Side-chain replacements in a nanobody directed at a cysteine methyltransferase

Target, a cysteine methyltransferase (possibly a single domain) from a Candidatus Fermentithermobacillaceae bacterium: MFADIFEIVKQVPPGMVTTYGRIAQMAGYYGASRMVGRAMSEAPPGLPCHRVVNAQGRIAPCWPEQRALLEAEGVSFKANGCVDLAKHLW

Starting binder, a nanobody (VHH) of 121 residues: EVQLVESGGGLVQAGGSLRLSCAASGRTSLIYVVGWFRQAPGKERTFVARIVVSDGDTYYADSVKGRFTISRDNAKNTVYLQMNSLKPEDTAIYYCAAITSSPDVPYRLYWGQGTQVTVSS

Predicted starting complex, target first:
């Protein structure tokens, strides 16, 4: 059911991020960003889910390691704690 | 389990060069990305450069682009940071970092102990 979403997520390169809304659009599920969020909770453990953020670049609140993983790949953060999407949006 | 050991730090005059090494041991076949960070006194740790193991793709912070080169020796599981045209603002503890990737486990991040680089004017 979520295989199309997972295939898109697999393609996000290190040092880049994408958003729930952009994944929904690429998979043909227009306006279904919440469905993408649910799909991420069911993702296989090897998927680069850390590279998925919300429309403002905000990371998941219950995932303390997400920021460190992104930083180690070269992703920069703004002072408000969001990813600098101008530099890193895929 | 991955262990990272940095070496090659030291004191150097502005305009000089240093080469840092990051030797990886343990489950090194799972390493997907290796990178360098640095931390100046009283500052937060910031990104310097990283290399993707599978294809050798590199990415650099703007402040070091054109002066620093990251490279990897696959046979020795070692990543290098060649630092040329060093400036006093490059003074920091330099940390190696590695991310492991596997279909069966989440992405995981490992850090080295750091090596000091001091650039005098």
């Amino acid at each position: 059911m979520f295989a199309d979403i997972f295939e898109i997520v697999k393609q996000v390169p290190p040092g880049m991020v994408t958003t729930y809304g952009r994944i929904a659009q690429m998979a043909g599920y227009y306006g279904a960003s919440r469905m993408v969020g649910r799909a991420m909770s069911e993702a296989p453990p090897g998927l680069p889910c850390h590279r998925v953020v919300n429309a403002q670049g905000r990371i998941a609140p219950c995932w303390p390691e997400q920021r460190a993983l992104l930083e180690a790949e070269g992703v920069s953060f703004k002072a408000n704690g969001c990813v600098d999407l101008a530099k890193h949006l895929w | 389990e991955v262990q990272l050991v940095e070496s090659g730090g030291g004191l150097v005059q502005a305009g000089g060069s240093l080469r840092l090494s990051c030797a990886a041991s343990g489950r090194t076949s799972l390493i997907y990305v290796v990178g360098w960070f640095r931390q100046a006194p009283g500052k937060e740790r910031t990104f310097v450069a990283r290399i993707v193991v599978s294809d050798g793709d590199t990415y650099y912070a703007d402040s070091v682009k054109g002066r620093f080169t990251i490279s990897r020796d696959n046979a020795k599981n070692t990543v290098y940071l060649q630092m040329n045209s060093l400036k006093p603002e490059d003074t920091a503890i330099y940390y190696c970092a590695a991310i492991t990737s596997s279909p069966d486990v989440p992405y995981r991040l490992y850090w080295g102990q750091g090596t000091q680089v001091t650039v005098s004017s």

The site comprised the target's helical residues A68, L69, E71, A72, E73, K87 and H88 and its loop residues P14, G15, P45, G46, L47, P48, H50, R51 and G74. Numbering is sequential along each chain and follows no antibody scheme. All structures and changes in binding described here were computed, and none was measured.

In the starting design, the binder's CDR3 placed I99 against target L69, A72 and E73, P106 against P45, L109 against A68, and Y107 across G46, L47, P48, H50 and L69. Binder R50, in CDR2, hydrogen-bonded to the backbone of target P14 and E73 and also lay against E73. The binder's Y32 and V52 rested on target P14, its F37 on E71 and A72, and its F47 and Y59 on G74, while its D62 formed a salt bridge with K87. Every replacement was made in the binder, and each design was compared with the current lead, initially the starting sequence.

The first design combined V to K at position 105 with R to F at position 108, and was predicted to be tolerated, leaving the lead unchanged. Before and after, these CDR3 residues only grazed the target, 105 at P45 and G46 and 108 at L69. Such marginal contact probably explained why charge and shape mattered little.

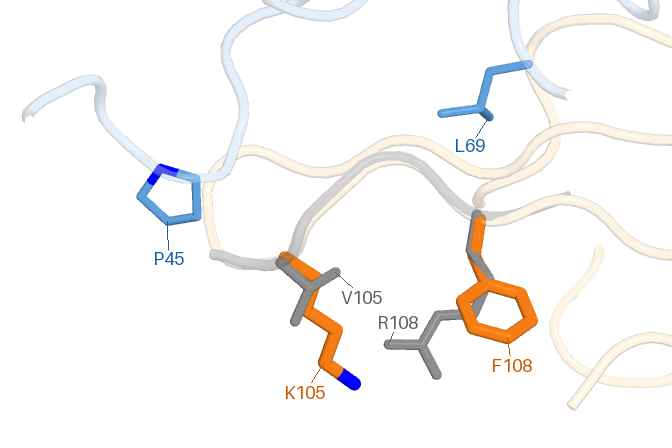
V to K at position 105 and R to F at position 108 near target P45 and L69, with old side chains gray, new ones orange and target residues blue. The close-ups each come from a single predicted structure, whose polar contacts are dashed; the description keeps to bonds found in a majority of the models.

On its own, V to E at position 105 made no appreciable predicted difference and was not retained. The glutamate brushed target P45 and G46 as valine had. Acceptance of either charge suggested a largely solvent-exposed position.

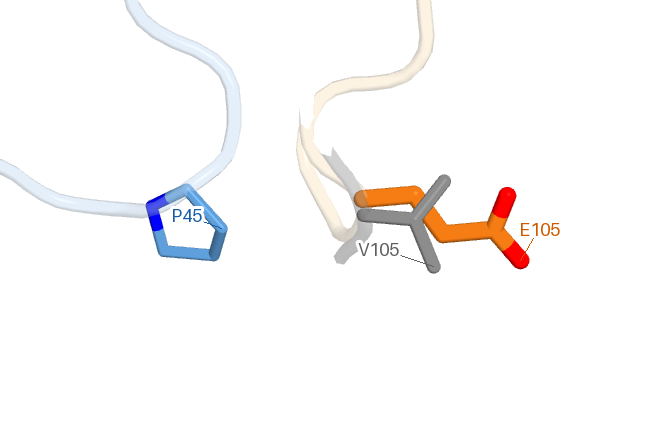
V to E at position 105, beside target P45.

Pairing P to V at position 106 with L to M at position 109 was predicted to be severely damaging. The proline had rested on target P45 and the leucine on A68, but the variant could not be placed reliably on the target. Losing proline may have loosened CDR3, or flexible methionine may have fitted the helix less well than branched leucine; the effects were not separated.

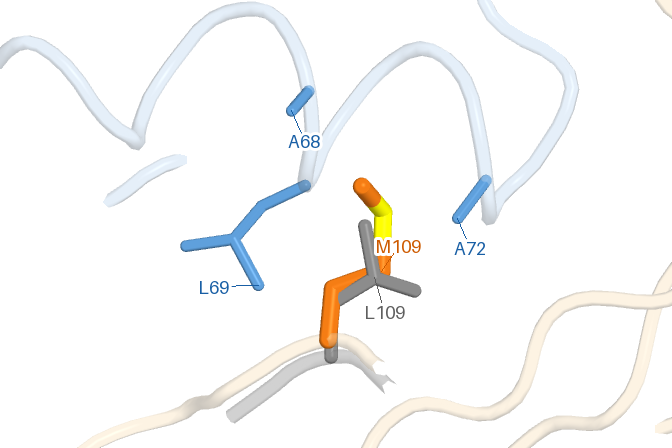
L to M at position 109, with target A68, L69 and A72.

In CDR2, R to Y at position 50 together with V to W at position 52 also proved highly damaging in the prediction. No dependable binding arrangement emerged. Tyrosine could hardly reproduce arginine's hydrogen bonds to the backbone of target P14 and E73, and tryptophan may have been too bulky where valine had met P14.

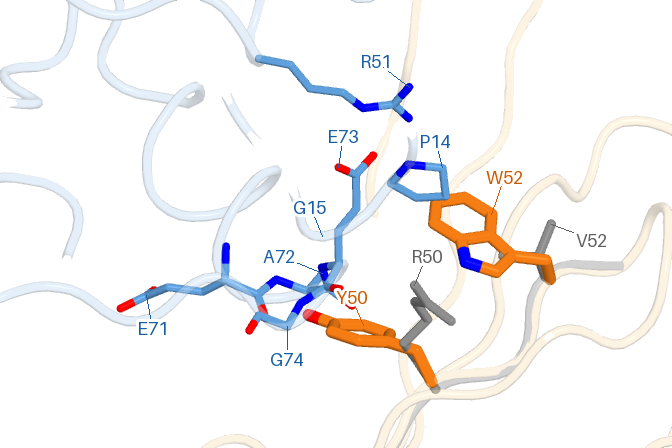
R to Y at position 50 and V to W at position 52, overlaid on the earlier design's pose near target P14, E73 and G74.

The conservative replacement R to K at position 108 was predicted to be neutral, and the lead stood. Lysine, like arginine, merely skimmed target L69, so the guanidinium group appeared dispensable here.

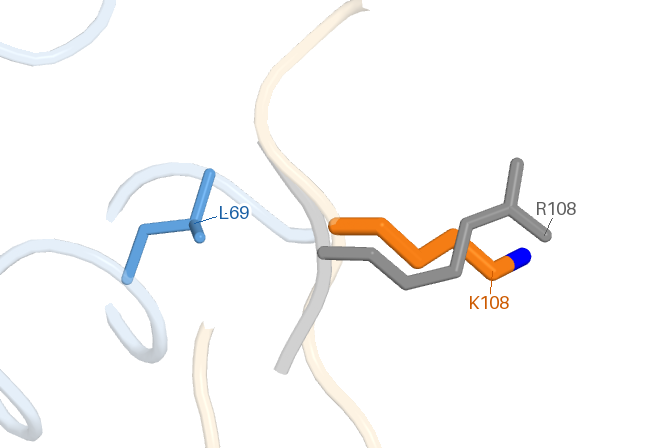
R to K at position 108, next to target L69.

A heavily damaging effect was predicted for R to L at position 50 combined with L to M at position 109. The complex became uncertain, with nothing to confirm the former contacts of R50 with target P14 and E73 or of L109 with A68. Leucine cannot donate side-chain hydrogen bonds, but the methionine had appeared in an earlier damaging pair and remained equally suspect.

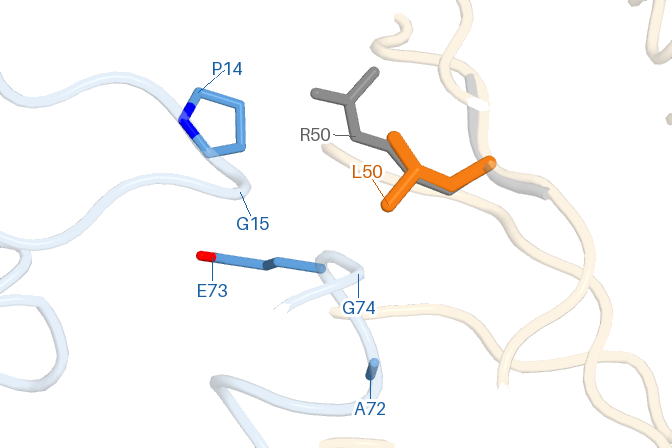
R to L at position 50, superposed on the earlier design's pose with target P14, A72 and E73.

The design carrying D to N at position 55 and S to V at position 101 was predicted to be advantageous and became the current lead. Position 55, in CDR2, made no persistent target contact in either form. In CDR3, serine 101 had also lacked one, whereas valine settled against target G46. Glycine leaves its backbone accessible to a nonpolar neighbour, making this a plausible source of the gain, although removal of the charge at 55 may have contributed.

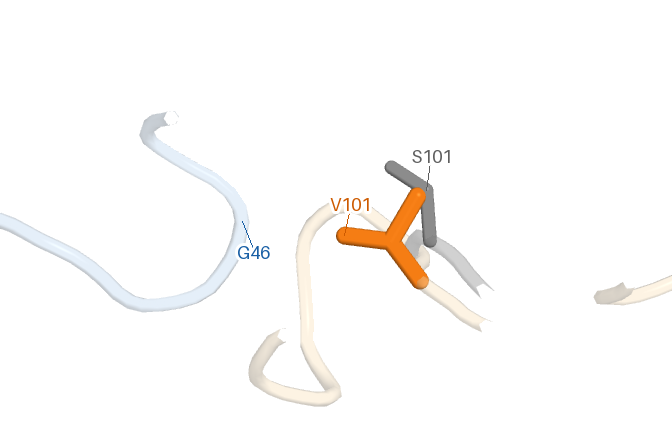
S to V at position 101, with target G46.

Against this lead, D to S at position 104 with V to E at position 105 was predicted to be tolerated, and neither was adopted. Position 104 still only skirted target P45, and 105 both P45 and G46. Moving a negative charge one step along this edge of CDR3 seemed immaterial.

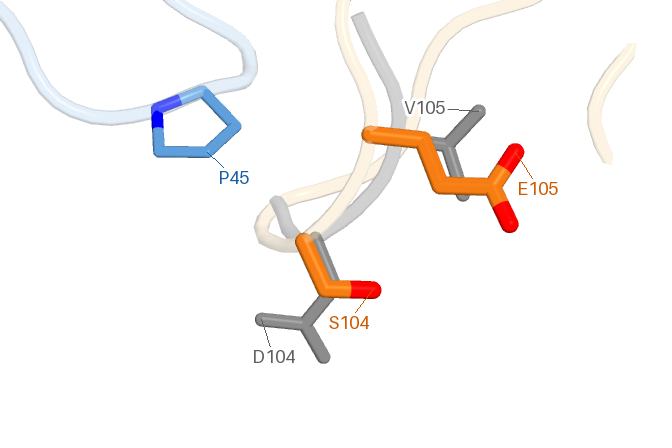
D to S at position 104 and V to E at position 105, near target P45.

Replacing R with N at position 50 and I with Q at position 99 was strongly damaging to predicted binding, and left the binder without a credible placement. In the current lead, R50 lay against target E73 and hydrogen-bonded to its backbone, though no longer to P14, while I99 covered L69, A72 and E73. Asparagine was probably too short for that bond, and glutamine too polar for the largely hydrophobic patch; either could have been responsible.

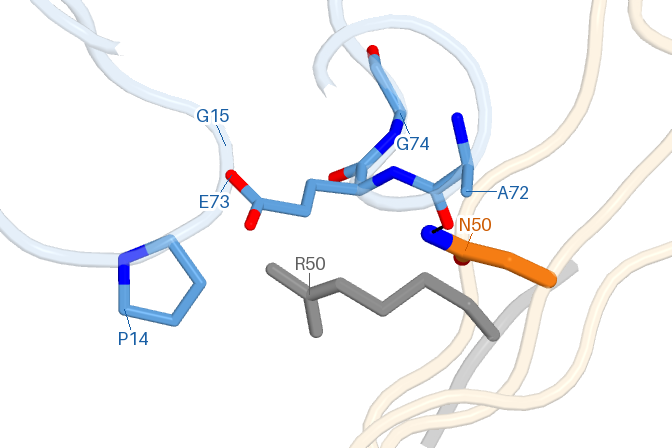
R to N at position 50, with target P14, A72, E73 and G74.

The combination of Y to F at position 32 and L to R at position 109 was likewise predicted to be very damaging. Y32, in CDR1, had rested on target P14 and now also hydrogen-bonded to target R51, while L109 had covered A68. The variant's position was unresolved, but phenylalanine lacks the tyrosine hydroxyl, and arginine would have brought charge to a nonpolar contact.

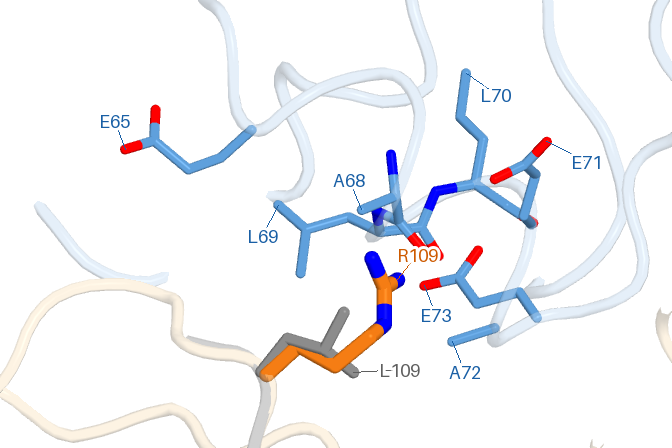
L to R at position 109, laid onto the earlier design's pose beside target A68, L69 and A72.

Predicted binding scarcely moved with S to D at position 29 and D to S at position 104, so the lead was kept. Position 29, in CDR1, formed no lasting target contact with either residue, and 104 remained at the fringe of target P45.

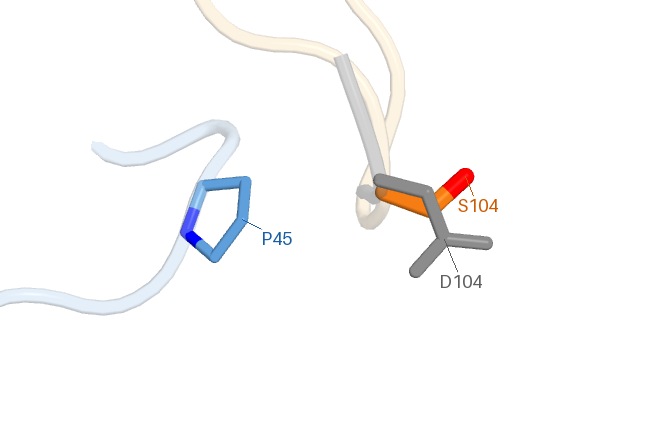
D to S at position 104, close to target P45.

Tested alone, D to S at position 104 was again predicted to be tolerated without displacing the lead. Its glancing contact with target P45 persisted, supporting the inference that the carboxylate contributed little.

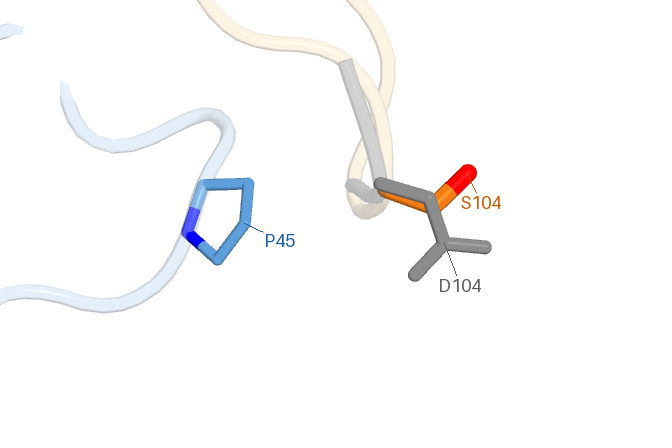
D to S at position 104 as a single replacement, with target P45.

For R to Q at position 50 with S to N at position 102, the prediction was severely damaging, and no convincing complex formed. S102, in CDR3, had hardly reached target P45 and G46, whereas R50 had bonded to the E73 backbone. Neutral, shorter glutamine was thus the likelier cause, although crowding by asparagine could not be excluded.

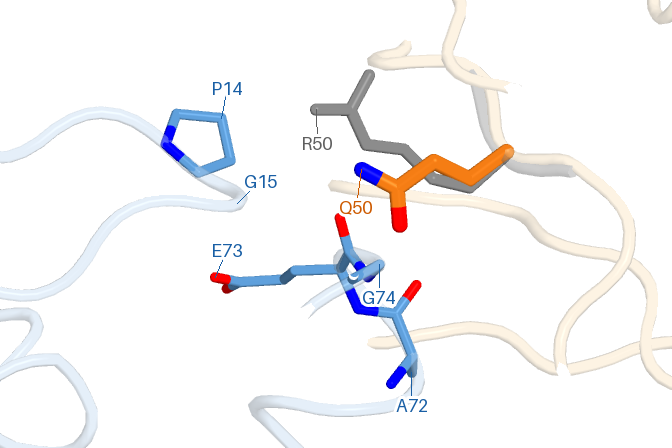
R to Q at position 50, overlaid on the earlier design's pose with target P14, A72 and E73.

A design with Y to S at position 107 and R to M at position 108 was predicted to be highly damaging. Its orientation on the target was indeterminate. Serine could not have matched the aromatic ring's coverage of target G46, L47, P48, H50 and L69. Since 108 had only grazed L69 and had accepted other residues, loss of tyrosine was the more probable explanation.

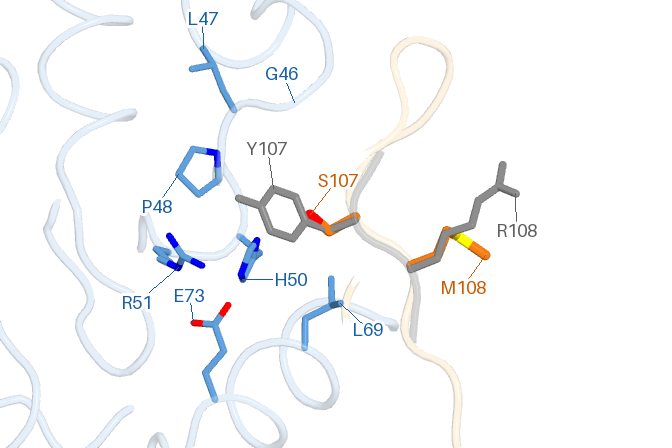
Y to S at position 107 and R to M at position 108, with target G46, L47, P48, H50 and L69.

Introducing V to I at position 33 alongside V to E at position 105 was predicted to be advantageous, and both passed into the current lead. Valine 33, in CDR1, had only brushed target A72; the larger isoleucine lay against E73. Position 105 stayed peripheral to P45 and G46. The glutamate's neutrality in earlier leads pointed toward better filling by isoleucine, although that replacement was never tested alone.

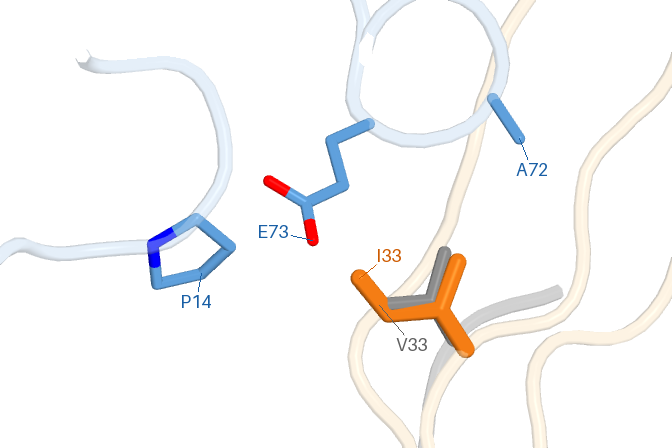
V to I at position 33, near target P14, A72 and E73.

The pair D to E at position 104 and L to F at position 109 was predicted to be very damaging, and yielded no trustworthy pose. D104 had been marginal to target P45 and had accepted serine, so suspicion fell mainly on phenylalanine, whose rigid ring may not have fitted where leucine met A68.

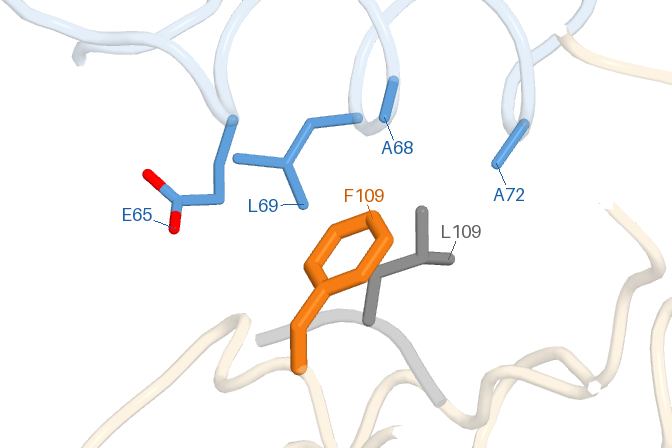
L to F at position 109, with target E65, A68, L69 and A72.

A single CDR1 replacement, I to L at position 31, was predicted to be advantageous and gave the next lead. Neither residue touched the target consistently, so the contacts did not explain the gain. An effect on loop conformation was possible.

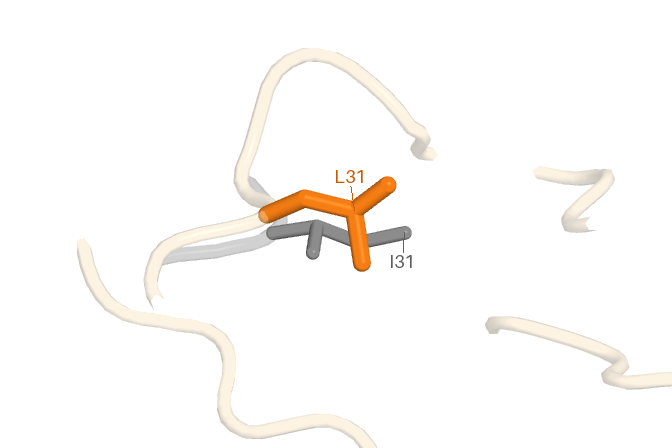
I to L at position 31, with no target residue near enough to be drawn.

By itself, R to P at position 50 was predicted to be severely damaging. Proline rested on target A72, and arginine's packing and backbone hydrogen bond at E73 disappeared. The interface shifted: binder Y32 gained packing and a hydrogen bond at target E73 and binder I33 met A72, but binder F37 and I99 lost A72 and binder F47 lost G74. This supported an anchoring role for arginine, though proline may also have distorted the binder's backbone.

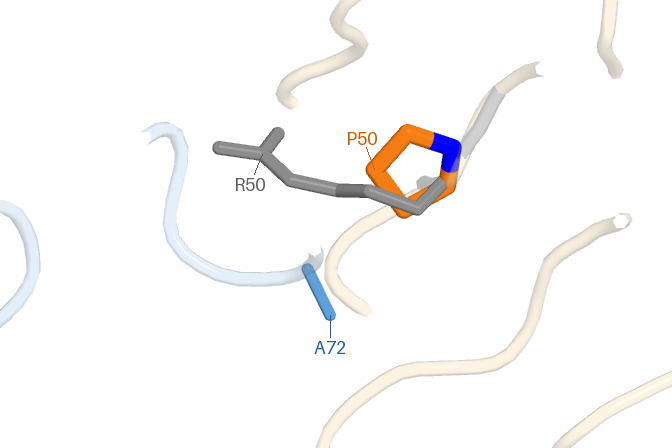
R to P at position 50 beside target A72, with the old binder laid onto the new pose.

Combining E to Q at position 105 with Y to E at position 107 had a strongly damaging predicted effect, and no reliable complex was obtained. Position 105, at the margin of target P45 and G46, had accepted varied residues. More probably, charged glutamate could not substitute for the ring spanning target G46, L47, P48, H50 and L69.

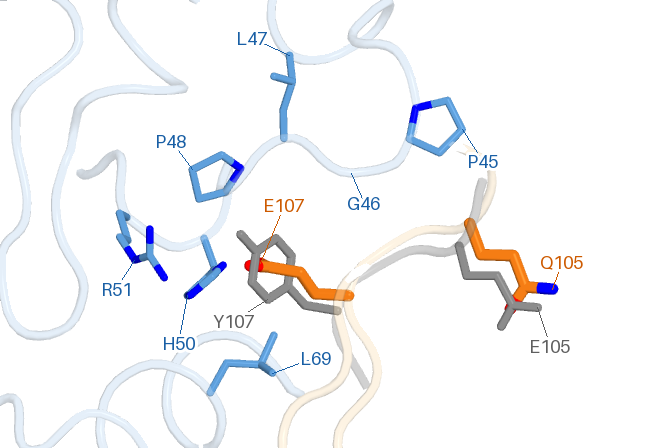
E to Q at position 105 and Y to E at position 107, with target P45, G46, L47, P48, H50 and L69.

The best design overall carried I to L at position 31, V to I at 33, D to N at 55, S to V at 101 and V to E at 105. Its interface was modelled with confidence, and it was predicted to bind far better than the starting design.

Final binder: EVQLVESGGGLVQAGGSLRLSCAASGRTSLLYIVGWFRQAPGKERTFVARIVVSNGDTYYADSVKGRFTISRDNAKNTVYLQMNSLKPEDTAIYYCAAITVSPDEPYRLYWGQGTQVTVSS

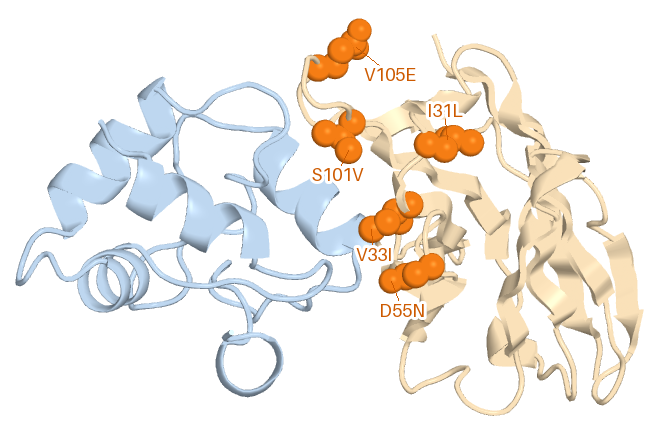
The final complex, with the target pale blue, the binder pale orange and side chains differing from the start shown as orange spheres.

Taken together, the predictions favored arginine at binder position 50, bonded to the backbone of target E73, and tyrosine at 107, spread over target G46 to P48, H50 and L69. They favored branched nonpolar binder residues around these: I33 on target E73, I99 on L69 and A72, V101 on G46 and L109 on A68. Binder Y32 supplied a hydrogen bond to target R51, while the untested aromatics F37, F47 and Y59 covered target E71, A72 and G74. Leucine was preferred to isoleucine at binder position 31, and positions 29, 104, 105 and 108 allowed changes of charge. The predictions argued against replacing binder R50, putting small or charged residues at 107, or exchanging L109 for methionine, arginine or phenylalanine, with the caution that, among these, only position 50 was tested in isolation.